Substitutions in a minibinder designed against flavoredoxin

The target was a bacterial flavoredoxin: MANQNKVLWKPGTILAPVPVVMVTCSDLNGHDNIITVAWVGTVNSEPPMLSISIRRERYSFDLISNSKKFVVNIPDKTLVKATDICGVISGKNEDKFHLTGLSKGKSSSGGVPIILECPINIECDVHSEIDLGSHVMFIGKITGVQISEKYIDESNKFNIQKAQLLGFAHGSYYQLGKEVGSFGFSVKKR

The starting design was a helical minibinder of 84 residues: GGKTYEEFEDEYRDFLDLLYRKLGAKRFFEVYYAPGNSRRFLDAFLAYVARNSSDPAEVAAALADPAALDEMIDFVLEKVGVSR

Predicted structure:
């Protein structure tokens, strides 16, 4: 007979692994910031949308809520320390670009900077804000995507394996391991 | 009790930011980003929390109290084996 062998825990935010990204924001008046977010996900395909969840107390909250814009910058493994710094240190008293040595680039809309070192930059307009209690979830409508040329082949195809993207689980950063299957690989050949 | 990162994620981030302000940038980066130390800081913080309080609200209150914060910092730095 199968034995479940389970332990019951209190309800909590145990979901892992999750993405980990650096979100850039701005007052659109020369004050830019970066905040690392692990509570991020794709939420809609048409129009394309994602969500990020941020505490009201974070310096970036008002920047995003007032400007109605943000950029999701997806780091690779070379950026793990910068990603961690942007999650630990408040931007209230620090210029995060100076502190990390990360380079600003232009978003296609021109207001909120992108992080040039990140393989992927996803530009968003705030569609809605959802107050969940401890966090506010921003729904971002995706208005532009920039991808580093070094990850694009001659066929304009993105090489995900070369990008070495980060995951986050239980307080730790991981890089993606080797591919263990592709979507649909379990389906018998017809 | 075992305490997890997920239960205290926000309080740990706040603790690290407060520690950064107390030590200054140079010292914080020297001690926190020394090899293996970011893990040692997390483990030390969770050990302190397990011994001294049982929930996030109690930790948040301790972070707001200067004397309690200094006690927490001193415990964590001692566990990691570094000085201010």
């Amino acid at each position: 007979m199968a034995n479940q062998n389970k332990v019951l825990w209190k309800p909590g935010t145990i979901l892992a692994p999750v993405p980990v990204v650096m979100v850039t924001c701005s007052d659109l008046n020369g004050h830019d910031n970066i905040i690392t977010v692990a509570w991020v996900g794709t939420v809609n395909s048409e129009p394309p949308m994602l969500s990020i969840s941020i505490r009201r107390e974070r310096y970036s909250f008002d920047l995003i809520s007032n400007s109605k814009k943000f950029v999701v910058n997806i780091p690779d493994k070379t950026l793990v320390k910068a990603t961690d710094i942007c999650g630990v240190i408040s931007g209230k008293n620090e210029d995060k670009f100076h502190l990390t040595g990360l380079s600003k680039g232009k978003s296609s809309s021109g207001g909120v900077p992108i992080i040039l070192e990140c393989p992927i930059n996803i530009e968003c307009d705030v569609h809605s804000e959802i107050d969940l209690g401890s966090h506010v979830m921003f729904i971002g409508k995706i208005t532009g995507v920039q991808i580093s040329e070094k990850y694009i082949d001659e066929s304009n195809k993105f090489n995900i394996q070369k990008a070495q993207l980060l995951g986050f689980a239980h307080g730790s950063y991981y890089q993606l391991g080797k591919e263990v299957g592709s979507f649909g690989f379990s389906v018998k050949k017809r | 009790g075992g305490k997890t990162y997920e239960e205290f994620e926000d309080e740990y981030r706040d603790f690290l930011d407060l520690l950064y302000r107390k030590l200054g940038a140079k010292r914080f980066f020297e001690v926190y980003y020394a090899p293996g130390n970011s893990r040692r800081f997390l483990d030390a913080f969770l050990a302190y929390v397990a011994r001294n309080s049982s929930d996030p609200a109690e930790v948040a209150a301790a972070l707001a109290d200067p004397a309690a914060l200094d006690e927490m910092i001193d415990f964590v730095l001692e566990k990691v084996g570094v000085s201010r």

The site on the target included a hydrophobic patch (I85, V88, I89 and L99), the acids D84 and E94, the basic loop residues R55 and R58, and a stretch from F168 to S172. All structures and outcomes here were computed, with each change judged from a predicted interface and none measured. Each variant was made from, and compared with, the best design so far, called the baseline. Below, residues belong to the binder unless marked as the target's.

The first variant, Y32F, removed the hydroxyl from a helix 2 tyrosine that only grazed target D84. It was a poorer predicted binder than the starting design. The phenylalanine grazed the same residue, so the contacts did not explain the loss.

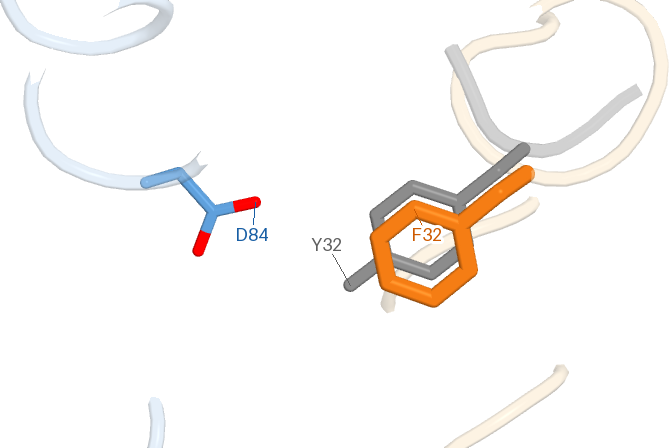
Y32F beside target D84, with the old side chain in gray, the new one in orange and the target in blue. Each close-up shows one of several predicted models, with close polar atoms joined by dashes; the text follows the consensus of the predictions, so the two can differ.

E6T shortened a helix 1 glutamate that lay against target T13, I14 and H170 and hydrogen bonded to that histidine. The result was a better predicted binder, which became the baseline. Threonine still rested on target T13 and H170, without the hydrogen bonds. Elsewhere, F29 gained contact with target I89, while some interactions disappeared, including a salt bridge from D14 to target R58. A compact, uncharged side chain may have let the helix settle more comfortably.

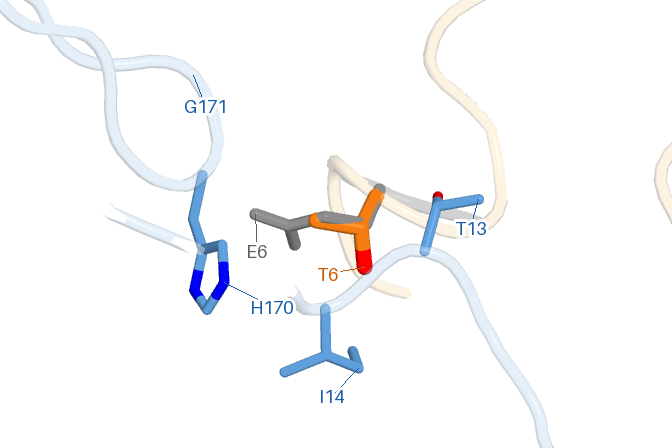
E6T with target T13, I14, H170 and G171.

In Y20F/P35E/A61R, only Y20 of helix 1 had been at the interface, touching target I89 and E94 and hydrogen bonding to the latter. P35 lay in a loop and A61 in helix 4. Predicted binding was about the same, and the baseline stayed. F20 kept the packing without the hydrogen bond, F29 lost target I89, and the other new residues found no lasting partner. The hydroxyl at position 20 appeared dispensable.

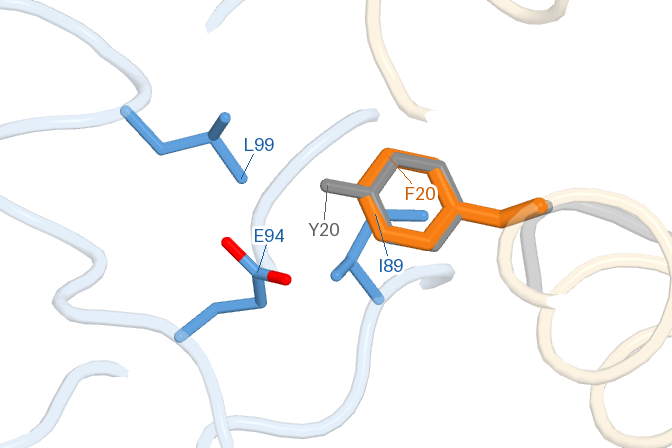
Y20F with target I89, E94 and L99.

D17V replaced a helix 1 aspartate that hydrogen bonded to the backbone of target S90. This made a far poorer predicted binder. Valine merely brushed target V88, and although some contacts formed elsewhere, D10 lost its salt bridge to target R55. A valine side chain cannot accept a hydrogen bond, so the substitution probably removed an anchor that positioned the helix.

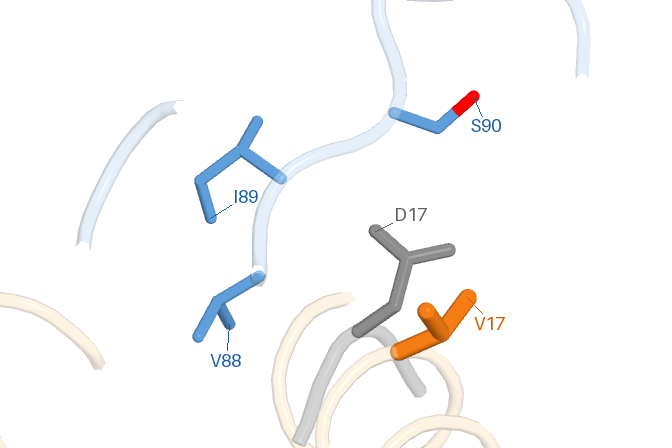
D17V with target V88, I89 and S90.

Y20F/F28Y/F75Y exchanged aromatic residues in three helices. Y20 had contacted target I89 and E94, F28 in helix 2 had skimmed target V88, and F75 in helix 5 had no steady contact. The variant was a better predicted binder, and all three substitutions joined E6T in the baseline. F20 gave up its hydrogen bond but extended its packing to target L99, Y28 lightly met target V88 and I89, and F29 lost target I89. A better fit over the hydrophobic patch was one possible reason, but no single substitution could take the credit.

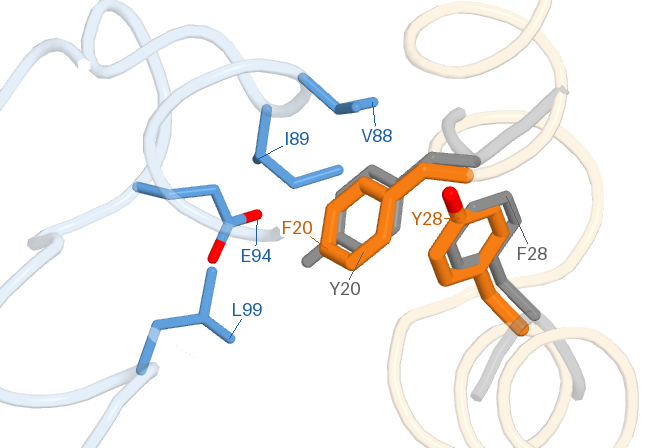
Y20F/F28Y with target V88, I89, E94 and L99.

Next came E9Q/F29L/R51E. E9 in helix 1 had made glancing contact with target T13, W39 and F168, F29 in helix 2 had rested on target I85 and L99, and R51 in helix 3 had no regular partner. As a predicted binder the variant was comparable to the baseline, and it was not kept. Q9 settled on target W39, L29 retained only target I85, and Y28 drew closer to target I89. Leucine seemed a tolerable hydrophobic replacement, though gains and losses could have cancelled.

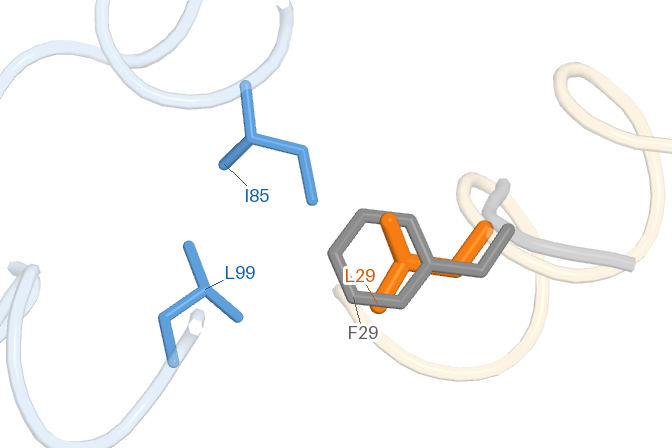
F29L with target I85 and L99.

Y5F/E7F/E9N altered the beginning of helix 1, where Y5 lay against target F168, H170 and G171, E7 formed a salt bridge with target K10, and E9 made its light contacts. The predicted binder was far poorer. In the new pose F5 lay on target W9, F7 scarcely reached target G171, and N9 had no steady contact. The links from D14 to target R55 and from R39 to target S172 also broke, suggesting that the substitutions together had disturbed how the whole binder sat.

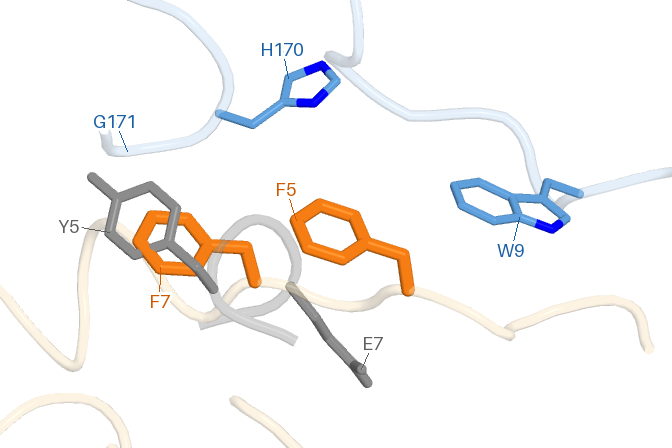
Y5F/E7F with target W9, H170 and G171, the old binder overlaid on the new pose.

E7D/R13K/D14N changed three charged residues of helix 1. E7 had paired with target K10, and D14 with target R55. R13, despite sitting near the like charges of target R55 and R58, had packed against target R58 and V88 and hydrogen bonded to the valine's backbone. This combination gave a much poorer predicted binder. D7 and N14 had no steady contacts, and K13 kept only the unfavorable proximity to target R58. Aspartate was probably too short, asparagine lacked the charge, and lysine may have been unable to mimic arginine's flat guanidinium group.

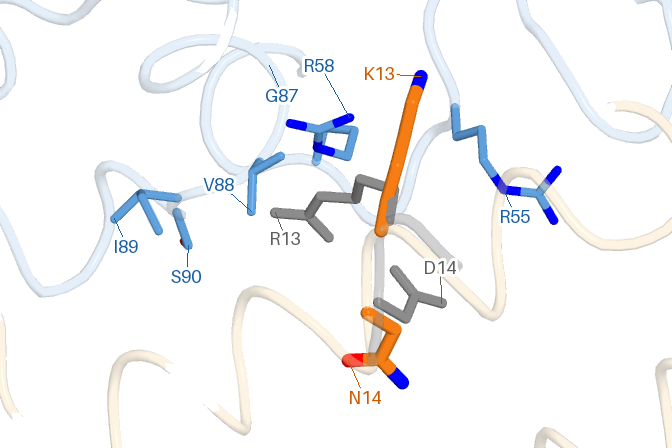
R13K/D14N with target R55, R58 and G87 to S90.

T6S/R13I/F20H spanned helix 1. In this baseline T6 touched target I14 and H170, R13 engaged target R58 and V88, and F20 covered target I89, E94 and L99. A far poorer predicted binder resulted. S6 hydrogen bonded to target T13, I13 of the binder only skimmed target R58, G87 and V88, and H20 lost target L99. New packing elsewhere apparently could not compensate, though the cost of each substitution remained unknown.

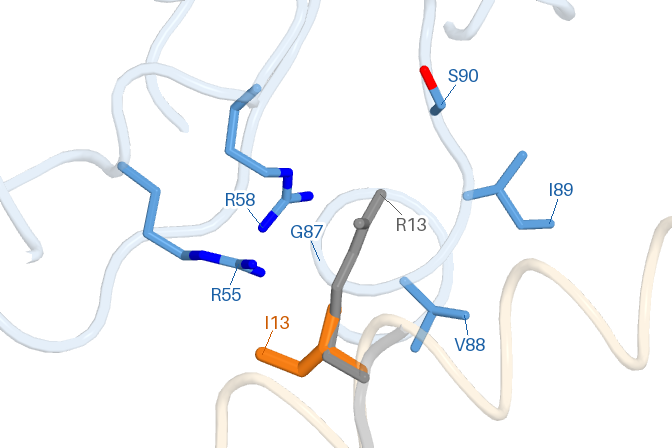
R13I with target R55, R58 and G87 to S90.

D17N/F20Y/Y32R involved the aspartate bonded to the backbone of target S90, the phenylalanine on target I89, E94 and L99, and the tyrosine at the edge of target D84. It proved a poorer predicted binder. N17 bonded to the backbone of target V88 instead, Y20 traded target L99 for a hydrogen bond to target E94, and R32 formed a salt bridge with target D84. As with D17V, losing the bond to target S90 was a plausible cause, although the loss of Y32 may also have mattered.

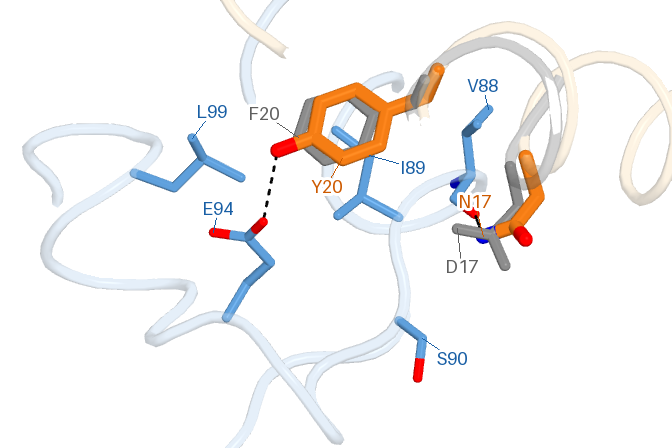
D17N/F20Y with target V88, I89, S90, E94 and L99.

Y5Q/T6S/D10T replaced the ring on target F168, H170 and G171, the threonine on target I14 and H170, and an aspartate that formed a salt bridge with target R55. The variant was a much poorer predicted binder. Q5 only brushed target H170 and G171, S6 lost steady contact, and T10 offered target R55 just a hydrogen bond. D14 also lost its salt bridge to that arginine. Reduced packing and weaker charge pairing probably both contributed.

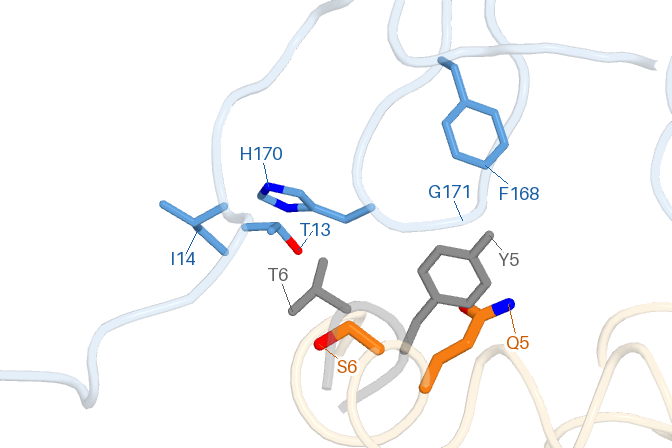
Y5Q/T6S with target T13, I14, F168, H170 and G171.

E9Q, on its own, neutralized the glutamate that lay loosely by target T13, W39 and F168. Predicted binding was essentially unchanged, so E9 stayed. Glutamine again packed against target W39, which suggested that neither this contact nor the charge mattered much.

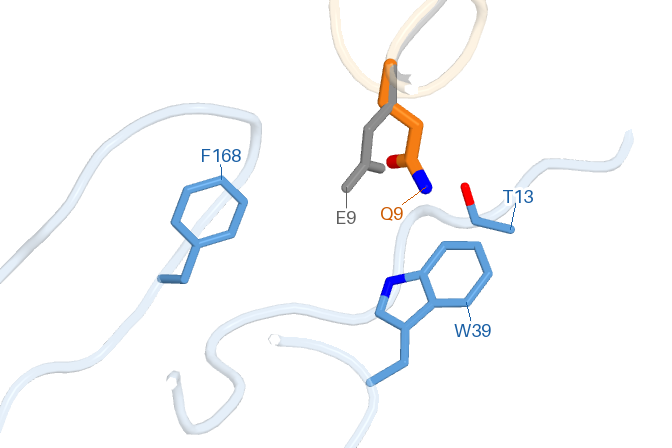
E9Q with target T13, W39 and F168.

F29Y added a hydroxyl to the ring resting on target I85 and L99. This yielded a poorer predicted binder. Tyrosine retained only target L99, while F20 and Y28 picked up target I85 and D17 met target I89. The polar hydroxyl may have suited this hydrophobic spot badly and forced the neighbors to repack.

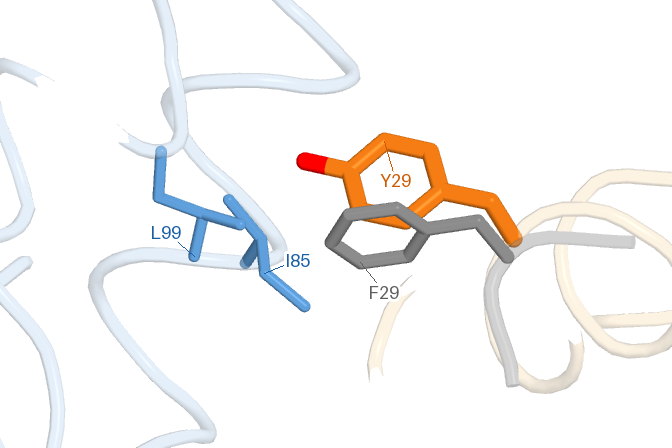
F29Y with target I85 and L99.

F29T put a small polar side chain in place of the same ring on target I85 and L99. It too was a poorer predicted binder. Threonine reached neither residue and only grazed target K81. Taken with the leucine and tyrosine variants, this suggested that position 29 needed a sizeable, fully nonpolar side chain.

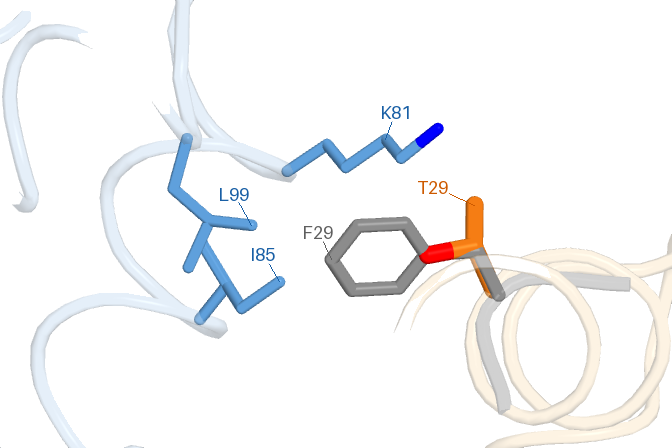
F29T with target K81, I85 and L99.

D14E lengthened the helix 1 acid paired with target R55 by one methylene group. The design became a poorer predicted binder. Although its charge was the same, E14 made no steady contact with the target, so the salt bridge seemed to depend on exactly where the carboxylate was held.

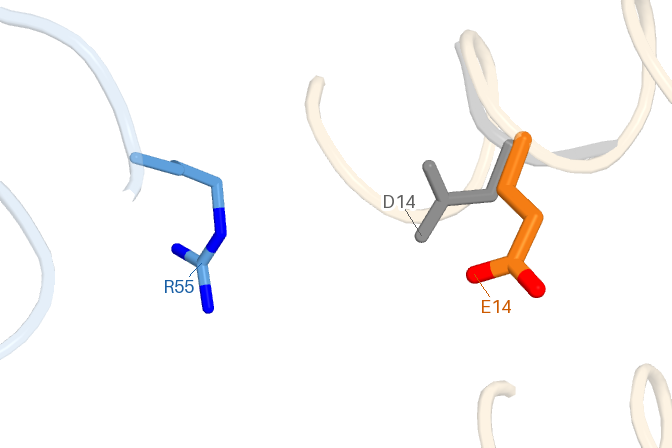
D14E with target R55.

In D14Q/D17M/Y33L, the old aspartates had engaged target R55 and S90, while Y33 in helix 2 had lain against target K81, D84 and I85, hydrogen bonding to the acid. The outcome was a far poorer predicted binder. Q14 had no lasting contact, M17 skimmed target V88 and S90, and L33 hardly reached target K81 and I85. Losing polar anchors on both helices probably explained the drop, but the share due to Y33L was not isolated.

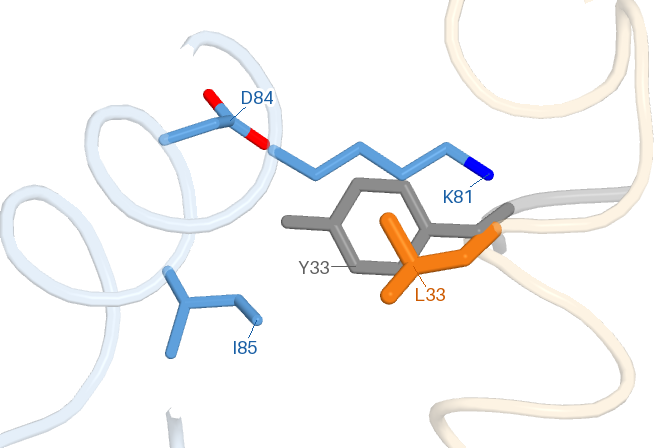
Y33L with target K81, D84 and I85.

F20Y restored the original tyrosine where phenylalanine touched target I89, E94 and L99. It was about as good a predicted binder as the baseline, which was retained. Y20 regained its hydrogen bond to target E94 and lost target L99, apparently an even trade. This implied that the gain from Y20F/F28Y/F75Y involved F28Y, F75Y or both, though their contacts offered little explanation. It also pointed to D17N or Y32R as the source of the loss in D17N/F20Y/Y32R.

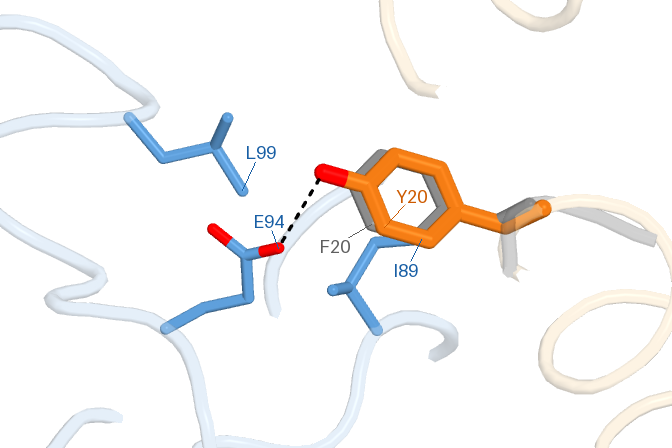
F20Y with target I89, E94 and L99.

The best design overall carried E6T/Y20F/F28Y/F75Y. It was a far better predicted binder than the starting design, and its interface was modelled with confidence.

Its sequence was: GGKTYTEFEDEYRDFLDLLFRKLGAKRYFEVYYAPGNSRRFLDAFLAYVARNSSDPAEVAAALADPAALDEMIDYVLEKVGVSR

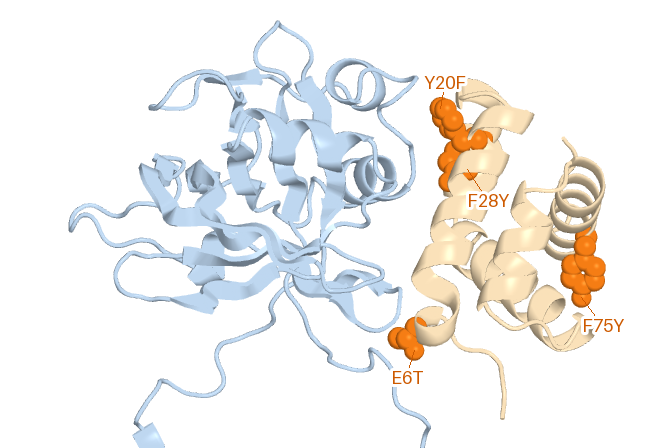
The final complex, with the target in pale blue, the binder in pale orange and the side chains changed by E6T/Y20F/F28Y/F75Y as orange spheres.

Against this target, the predictions favored precisely placed polar groups along helix 1: short acids at positions 10 and 14 for target R55, aspartate at 17 for the backbone of target S90, arginine at 13 for the backbone of target V88, and glutamate at 7 for target K10. Near target H170 they favored tyrosine at 5 and a compact threonine at 6. The hydrophobic patch was best covered by leucine at 16 on target V88, phenylalanine or tyrosine at 20, and phenylalanine, or possibly leucine, at 29, with tyrosines at 32 and 33 beside target D84. Single substitutions supported the choices at 6, 14, 17, 20, 29 and 32. The evidence for 5, 7, 10, 13 and 33, and for the tyrosines at 28 and 75, came from combined changes, while L16 and R39 were never varied.

The predictions argued against lengthening D14, making position 17 hydrophobic, putting a polar side chain at 29, removing the hydroxyl at 32, or replacing several helix 1 anchors at once. They left room for glutamate or glutamine at 9 and for either ring at 20, but at the polar anchors they favored keeping both the chemistry and the reach of the side chain.